Researcher: The surface my 72-residue minibinder covers is one face of a helix, along with neighbouring strands and a loop. It belongs to a Selenomonadaceae protein containing a transcriptional coactivator p15 (PC4) C-terminal domain.

The target sequence is MAAKTTRAQNLKKAQDFALSIDATTEIGMLEISATQAIRVSIIRSRGRRYTAITPFWRKKSDDMWKPKAPVWIPVQHTGEIADYLARAAEKIHKKDA

The starting binder is QYSAADKEAILARFYDYFKENPDKLKAYKDKYYPDVSEADAIKLAGAYYRYINSSDPKDPKNIEEFVKYLNQ

Computed backbone of the complex, before any changes:
């Protein structure tokens, strides 16, 4: 019962916020596996721009993708996040090499 | 991203779905938007559907699955 109430509150917030979205540009959708994906997009909402990183999940490969809680990064910080990801990838590559 | 025509077509399909499934509309509205008009509640569902959908958004099965997801 409490989990359903929390889910409903989160979905209401998601719907409310989606209506406020003035512009969206999908950058890409990375399918990590048959059941997990990550979408990166640029959105504008209420005069502010964000890079949105949205995890998606599904039970089976032919089911509808369902969103998890997104991370919304103000656009002025997107470059720093990209740098951190690049540095992480470099550390992984050096270890595997 | 969707064209203006795609946005209106998807909204029209949501209206058609809820017209054919009034029990689903009542459940949806009672759960999320009891004090909002039916038209505005349907617009909210359509906005979120467009935001999260990455596949054939006009397919009635996808709309049915999405409404089921919301009403779950």
């Amino acid at each position: 019962m409490a989990a359903k109430t929390t889910r409903a509150q989160n979905l209401k917030k998601a719907q409310d916020f989606a209506l406020s979205i003035d512009a969206t540009t999908e950058i890409g959708m990375l399918e990590i596996s048959a059941t997990q994906a990550i979408r990166v997009s640029i959105i504008r909402s209420r005069g502010r721009r964000y890079t949105a990183i949205t995890p998606f999940w599904r039970k089976k490969s032919d089911d509808m993708w369902k969103p998890k809680a997104p991370v919304w990064i103000p656009v002025q910080h997107t470059g720093e996040i990209a740098d951190y990801l690049a540095r992480a990838a470099e550390k992984i590559h050096k270890k595997d090499a | 991203q969707y064209s203006a025509a795609d946005k209106e077509a998807i909204l029209a399909r949501f209206y058609d779905y809820f017209k054919e499934n009034p029990d689903k509309l009542k459940a949806y509205k009672d759960k999320y938007y009891p004090d909002v008009s039916e038209a505005d509640a349907i617009k909210l569902a359509g906005a979120y559907y467009r935001y999260i959908n990455s596949s054939d958004p006009k397919d009635p099965k996808n709309i049915e699955e999405f409404v089921k997801y919301l009403n779950q």

Modeller: Binder Y28, Y32, Y33, L44, A47 and Y48 lie along the target helix, from A8 to L19. Binder Y51 and I52 reach the strands, and binder helix 4 meets the target loop around M64. All structures and binding changes here are computed, with no measurement to confirm them. Each mutant is compared with the parent sequence, meaning the best design so far.

Researcher: Y48, in binder helix 3, rests against target L11, A14, Q15 and A18. Does Y48M improve complementarity?

Modeller: No, predicted binding is about the same, so the parent sequence stays. Methionine keeps only Q15 and A18. New contacts elsewhere, including a salt bridge from binder E65 to target K66, may offset the losses.

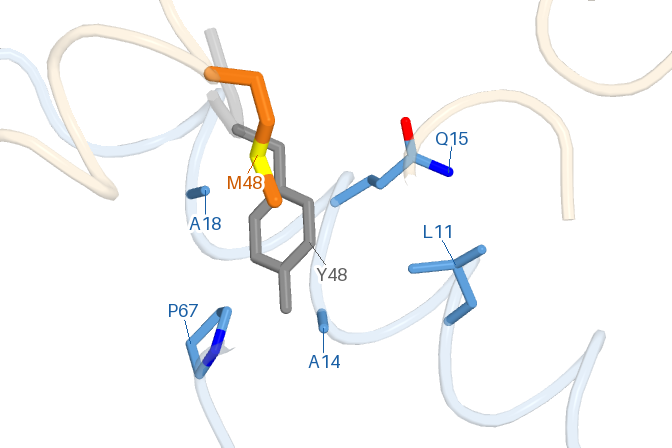
Y48M beside target L11, A14, Q15 and A18, with the old side chain gray, the new one orange and target residues blue. Dashes in these pictures mark polar contacts in a single prediction; the description keeps to bonds found in a majority of the models.

Researcher: S54, in the loop after binder helix 3, has no steady target contact. Would ordering S54P give me a better binder?

Modeller: Yes, a better binder is predicted, and S54P is carried forward. Proline only grazes target R39, while binder Y51 gains contact with target A18. Proline restricts the backbone, so it may steady the loop.

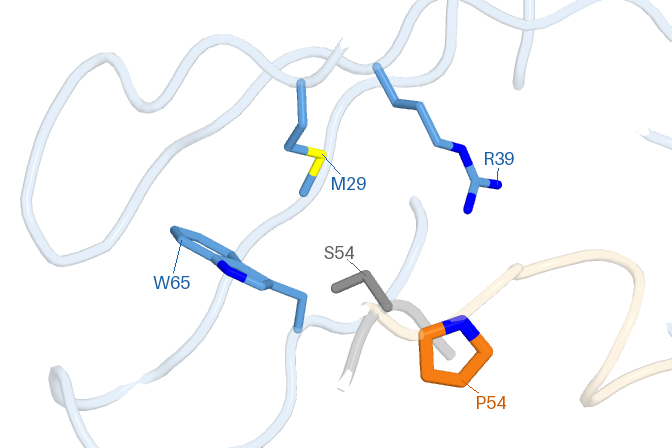
S54P with target M29, R39 and W65.

Researcher: Y32, in binder helix 2, lies against target A8, L11 and K12. Verdict on Y32W?

Modeller: Strongly detrimental, by prediction. The mutant has no reliable placement on the target, so its contacts are unknown. The larger double ring may not fit against the target helix.

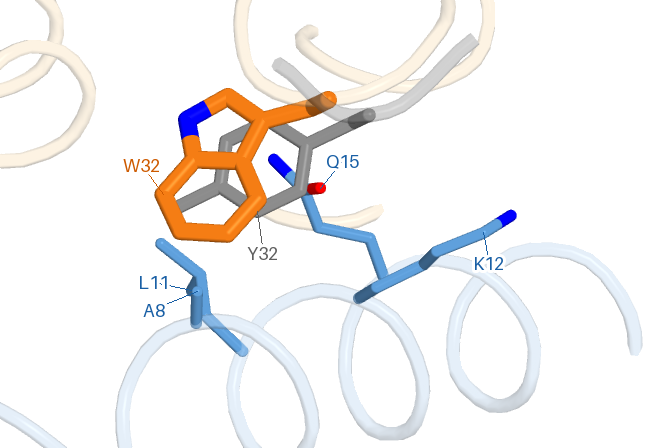
Y32W with target A8, L11, K12 and Q15.

Researcher: E65, in binder helix 4, touches target D63 and M64 and hydrogen-bonds to the M64 backbone. Characterise the outcome of E65K.

Modeller: Modelled binding improves, and E65K joins S54P in the parent sequence. Lysine hydrogen-bonds to the backbone of target D62. Glutamate puts a negative charge near target D63, so reversing it probably relieves repulsion from this acidic loop.

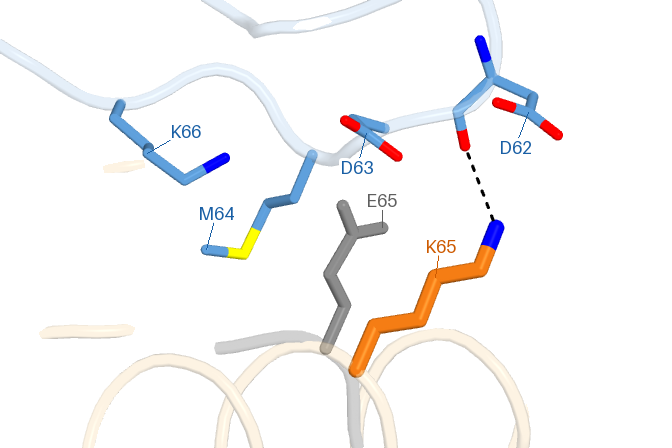
E65K with target D62, D63, M64 and K66.

Researcher: Y51, in binder helix 3, contacts target A18, I21 and P67, and its backbone hydrogen-bonds to R39. Briefly, what is the expected effect of Y51I?

Modeller: It is expected to diminish binding greatly, and no dependable complex emerges. Isoleucine is shorter and branches next to the backbone, which may suit neither the helix nor the space the ring spans.

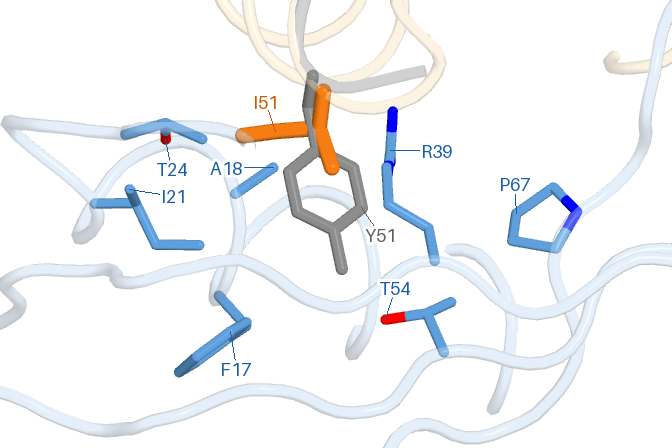
Y51I with target A18, I21, R39 and P67.

Researcher: Next in that helix, I52 touches target M64 and P67, with its own backbone bond to R39. Does I52F improve the fit?

Modeller: No, predicted binding worsens sharply. The binder's position becomes uncertain, so I can only infer that a rigid ring is too bulky beside the target loop.

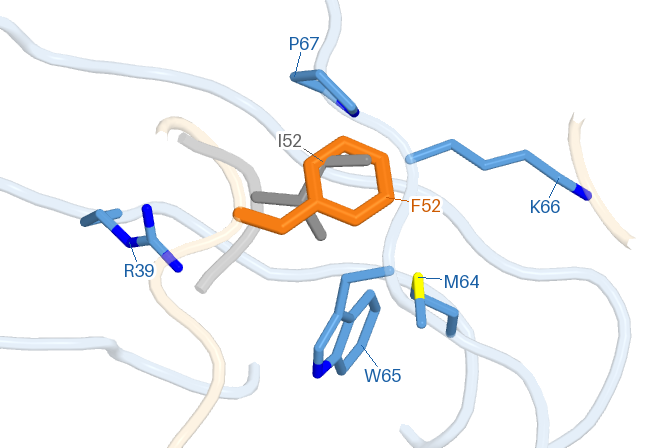
I52F with target R39, M64, W65 and P67.

Researcher: Back to binder Y32, on target A8, L11 and K12. Would Y32G be a better binder to order?

Modeller: No, a far worse one is predicted, with no trustworthy bound arrangement. Glycine removes the side chain that covers those residues, and its flexibility may also loosen binder helix 2.

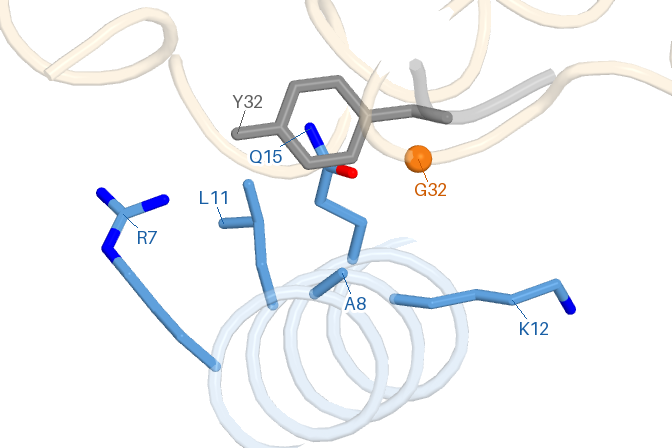
Y32G with target A8, L11 and K12.

Researcher: In the current parent sequence, Y48 contacts target A14, Q15, A18 and P67. Verdict on Y48Q?

Modeller: Highly detrimental in the prediction, which cannot place the binder with confidence. A polar amide is probably a poor match for a patch made largely of alanine and proline.

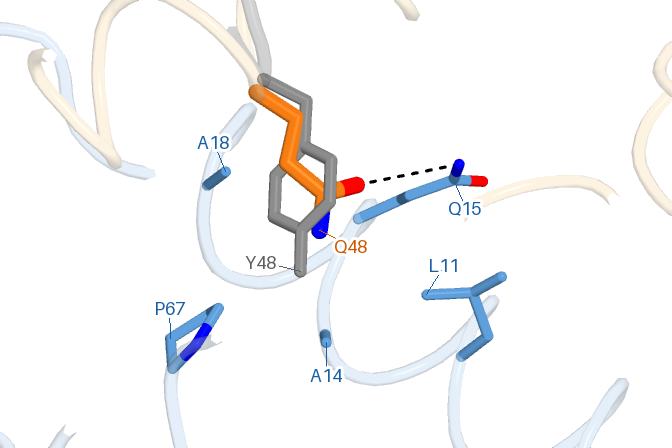
Y48Q with target A14, Q15, A18 and P67.

Researcher: Y48L puts leucine against those same target residues. How would you characterise that?

Modeller: Computed binding is severely impaired, with no settled pose. Being hydrophobic seems insufficient here. Flexible methionine may adapt where branched leucine cannot, though Y48M comes from an earlier parent sequence, which limits the comparison.

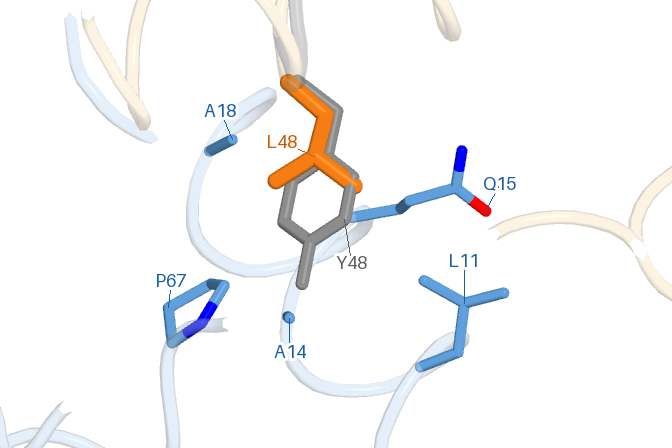
Y48L with target L11, A14, Q15, A18 and P67.

Researcher: For my report, what should I expect from Y32Q, which replaces the ring on target A8, L11 and K12 with an amide?

Modeller: Much weaker binding is expected, and the contacts cannot be read reliably. Glutamine suits helices but presumably lacks the broad face needed to cover target L11 and the carbon chain of K12.

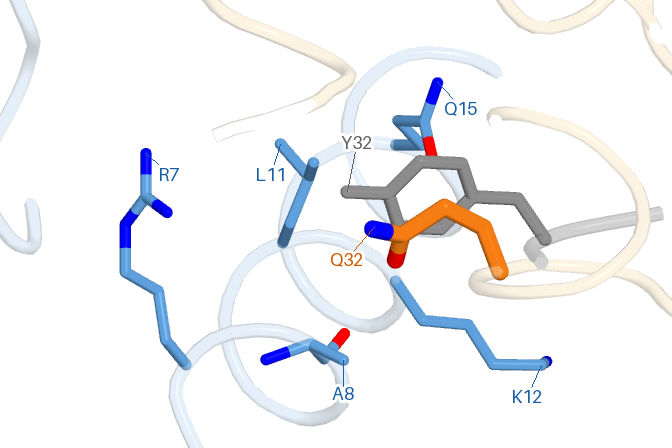
Y32Q with target A8, L11, K12 and Q15.

Researcher: Y69, in binder helix 4, sits against target L11, M64 and K66, and its backbone bonds to R7. Does Y69F improve complementarity?

Modeller: No, modelled binding worsens. Phenylalanine keeps all of those but M64, and binder Y51 loses target P67 while gaining a hydrogen bond to T54. Only the hydroxyl is removed, so it may help position the ring, although it has no evident bonding partner on the target in the parent sequence.

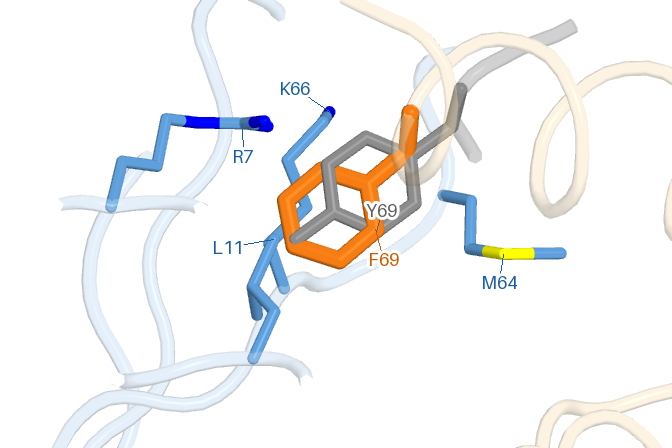
Y69F with target R7, L11, M64 and K66.

Researcher: Binder Y51 spans target A18, I21 and P67. Would ordering Y51L improve on what I have?

Modeller: No, it is predicted to be a worse binder. Leucine retains A18, I21 and the backbone bond to target R39, but loses P67. It costs less than isoleucine, perhaps because it suits a helix better, yet neither has tyrosine's reach.

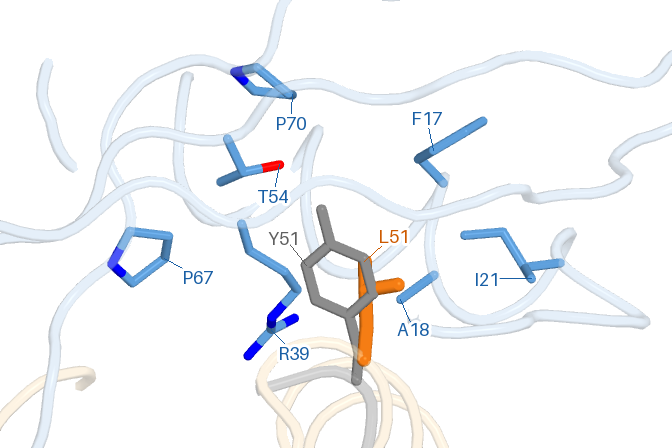
Y51L with target A18, I21, R39 and P67.

Researcher: Y33, in the loop after binder helix 2, touches target K12 and hydrogen-bonds to D16. Your verdict on Y33F?

Modeller: Predicted to be very detrimental. The ring contacts target K12 and Q15, but without a hydroxyl it cannot bond to D16. That is the likely cause, though a bond from binder N53 to target E26 also disappears.

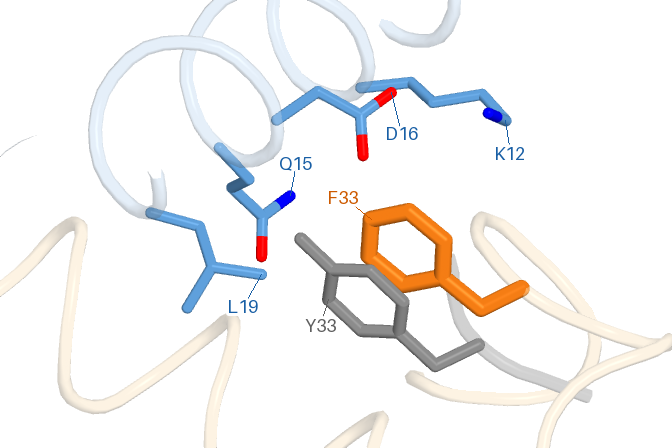
Y33F with target K12, Q15 and D16.

Researcher: Return to binder Y69, with target L11, M64 and K66 around its ring and R7 at its backbone. Characterise Y69Q.

Modeller: Impaired binding is predicted. Glutamine touches target D63 and M64 and bonds to the M64 backbone, giving up R7, L11 and K66. Tyrosine seems better at bridging the target's helix and loop.

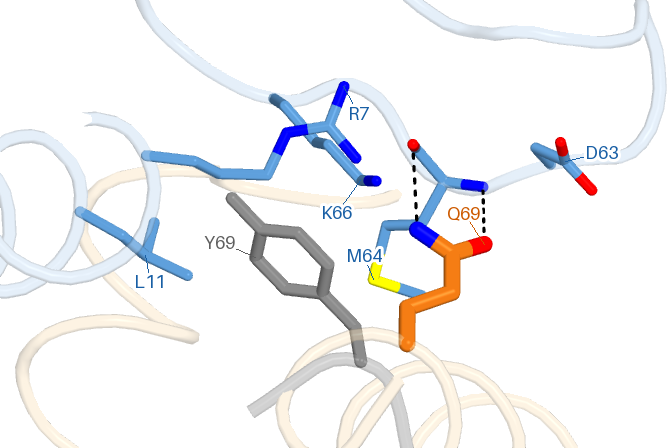
Y69Q with target R7, L11, D63, M64 and K66.

Researcher: Y28, in binder helix 2, hydrogen-bonds to target Q15. In short, what effect is expected from Y28W?

Modeller: It is expected to weaken binding greatly. Tryptophan still bonds to Q15, but binder K31 loses target A8 and binder Y48 loses target A14. The extra bulk may displace its neighbours.

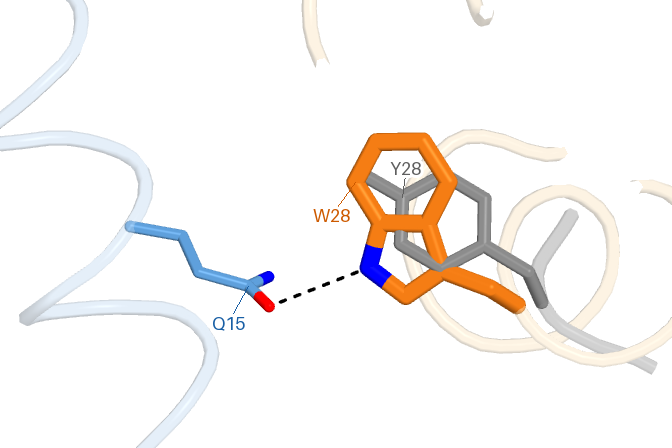
Y28W with target Q15.

Researcher: Does Y32L improve complementarity where the tyrosine meets target A8, L11 and K12?

Modeller: No, computed binding is far worse. Leucine holds L11 and K12 but misses A8, and binder N53 loses its bond to target E26. With tryptophan, glycine and glutamine also faring badly, the site appears to need tyrosine's size and shape.

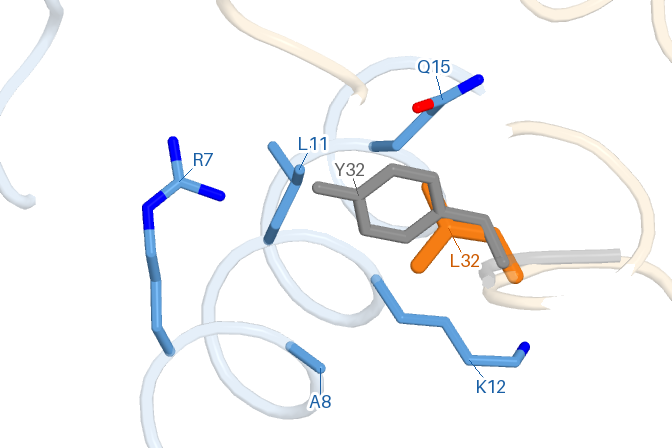
Y32L with target A8, L11 and K12.

Researcher: Binder I52 lies against target M64 and P67, its backbone bonded to R39. Would ordering I52A give me a better binder?

Modeller: Yes, a far better one is predicted, and I52A enters the parent sequence. Alanine keeps R39 and P67 and lets go of M64. Binder Y48 gains hydrogen bonds to the backbone of target P67 and K68, and binder Q1 to that of T24, although binder Y51 loses A18 and P67. A small side chain probably lets the target loop settle closer, which also fits the result for I52F.

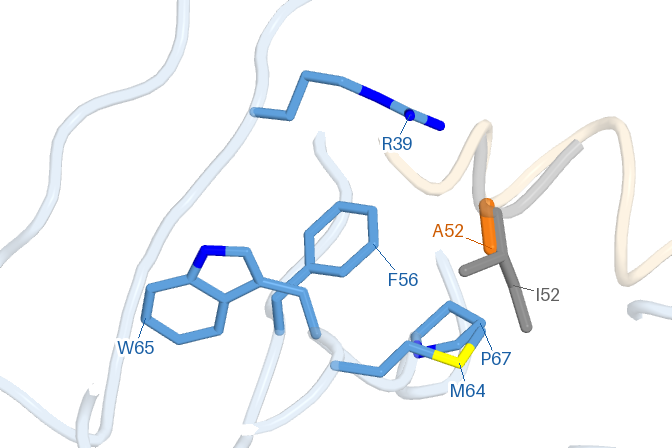
I52A with target R39, F56, M64 and P67.

Researcher: L44, in binder helix 3, rests on target L19. Verdict on L44F?

Modeller: Detrimental, as modelled. Phenylalanine still meets L19, but binder K31 loses target A8, and binder Y33 loses a bond to the backbone of target K12. The ring may nudge that part of the binder away.

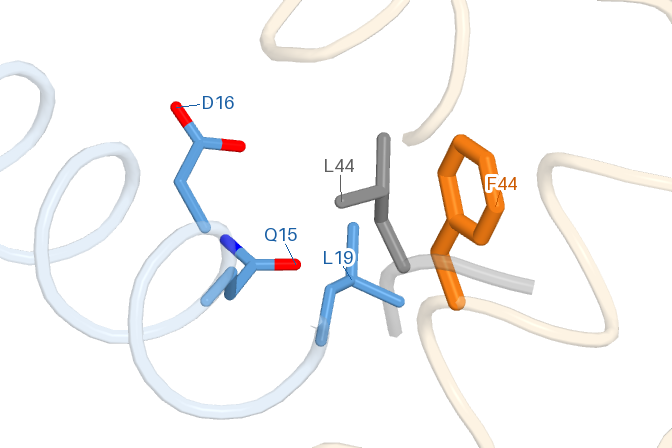
L44F with target Q15, D16 and L19.

Researcher: Which design ranks highest overall?

Modeller: The mutant carrying I52A+S54P+E65K, which has a confidently modelled interface and is predicted to bind far better than the start.

Its sequence is QYSAADKEAILARFYDYFKENPDKLKAYKDKYYPDVSEADAIKLAGAYYRYANPSDPKDPKNIEKFVKYLNQ

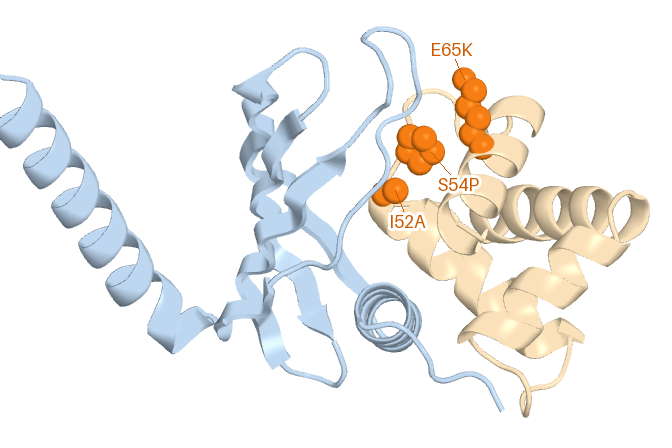
The whole final complex, with the target pale blue, the binder pale orange and the side chains of I52A+S54P+E65K as orange spheres.

Researcher: What does this target want from a binder?

Modeller: Along the target helix, the predictions favor binder tyrosines: Y28 bonding to Q15, Y32 covering A8, L11 and K12, Y33 offering its hydroxyl to D16, and Y48 reaching across to the loop at P67. Methionine is tolerated at 48 in the starting design. Tyrosine is also preferred at binder positions 51 and 69, and leucine at 44.

Near the target loop, they favor a small side chain at binder position 52, proline at 54, and lysine at 65, which forms a salt bridge with target D63 in the final complex. They argue against a negative charge at 65, extra bulk at 28, 32, 44 or 52, removing the hydroxyl at 33 or 69, and trading the rings at 32, 48 or 51 for branched aliphatic side chains. Glutamine is likewise a poor stand-in at 32, 48 and 69.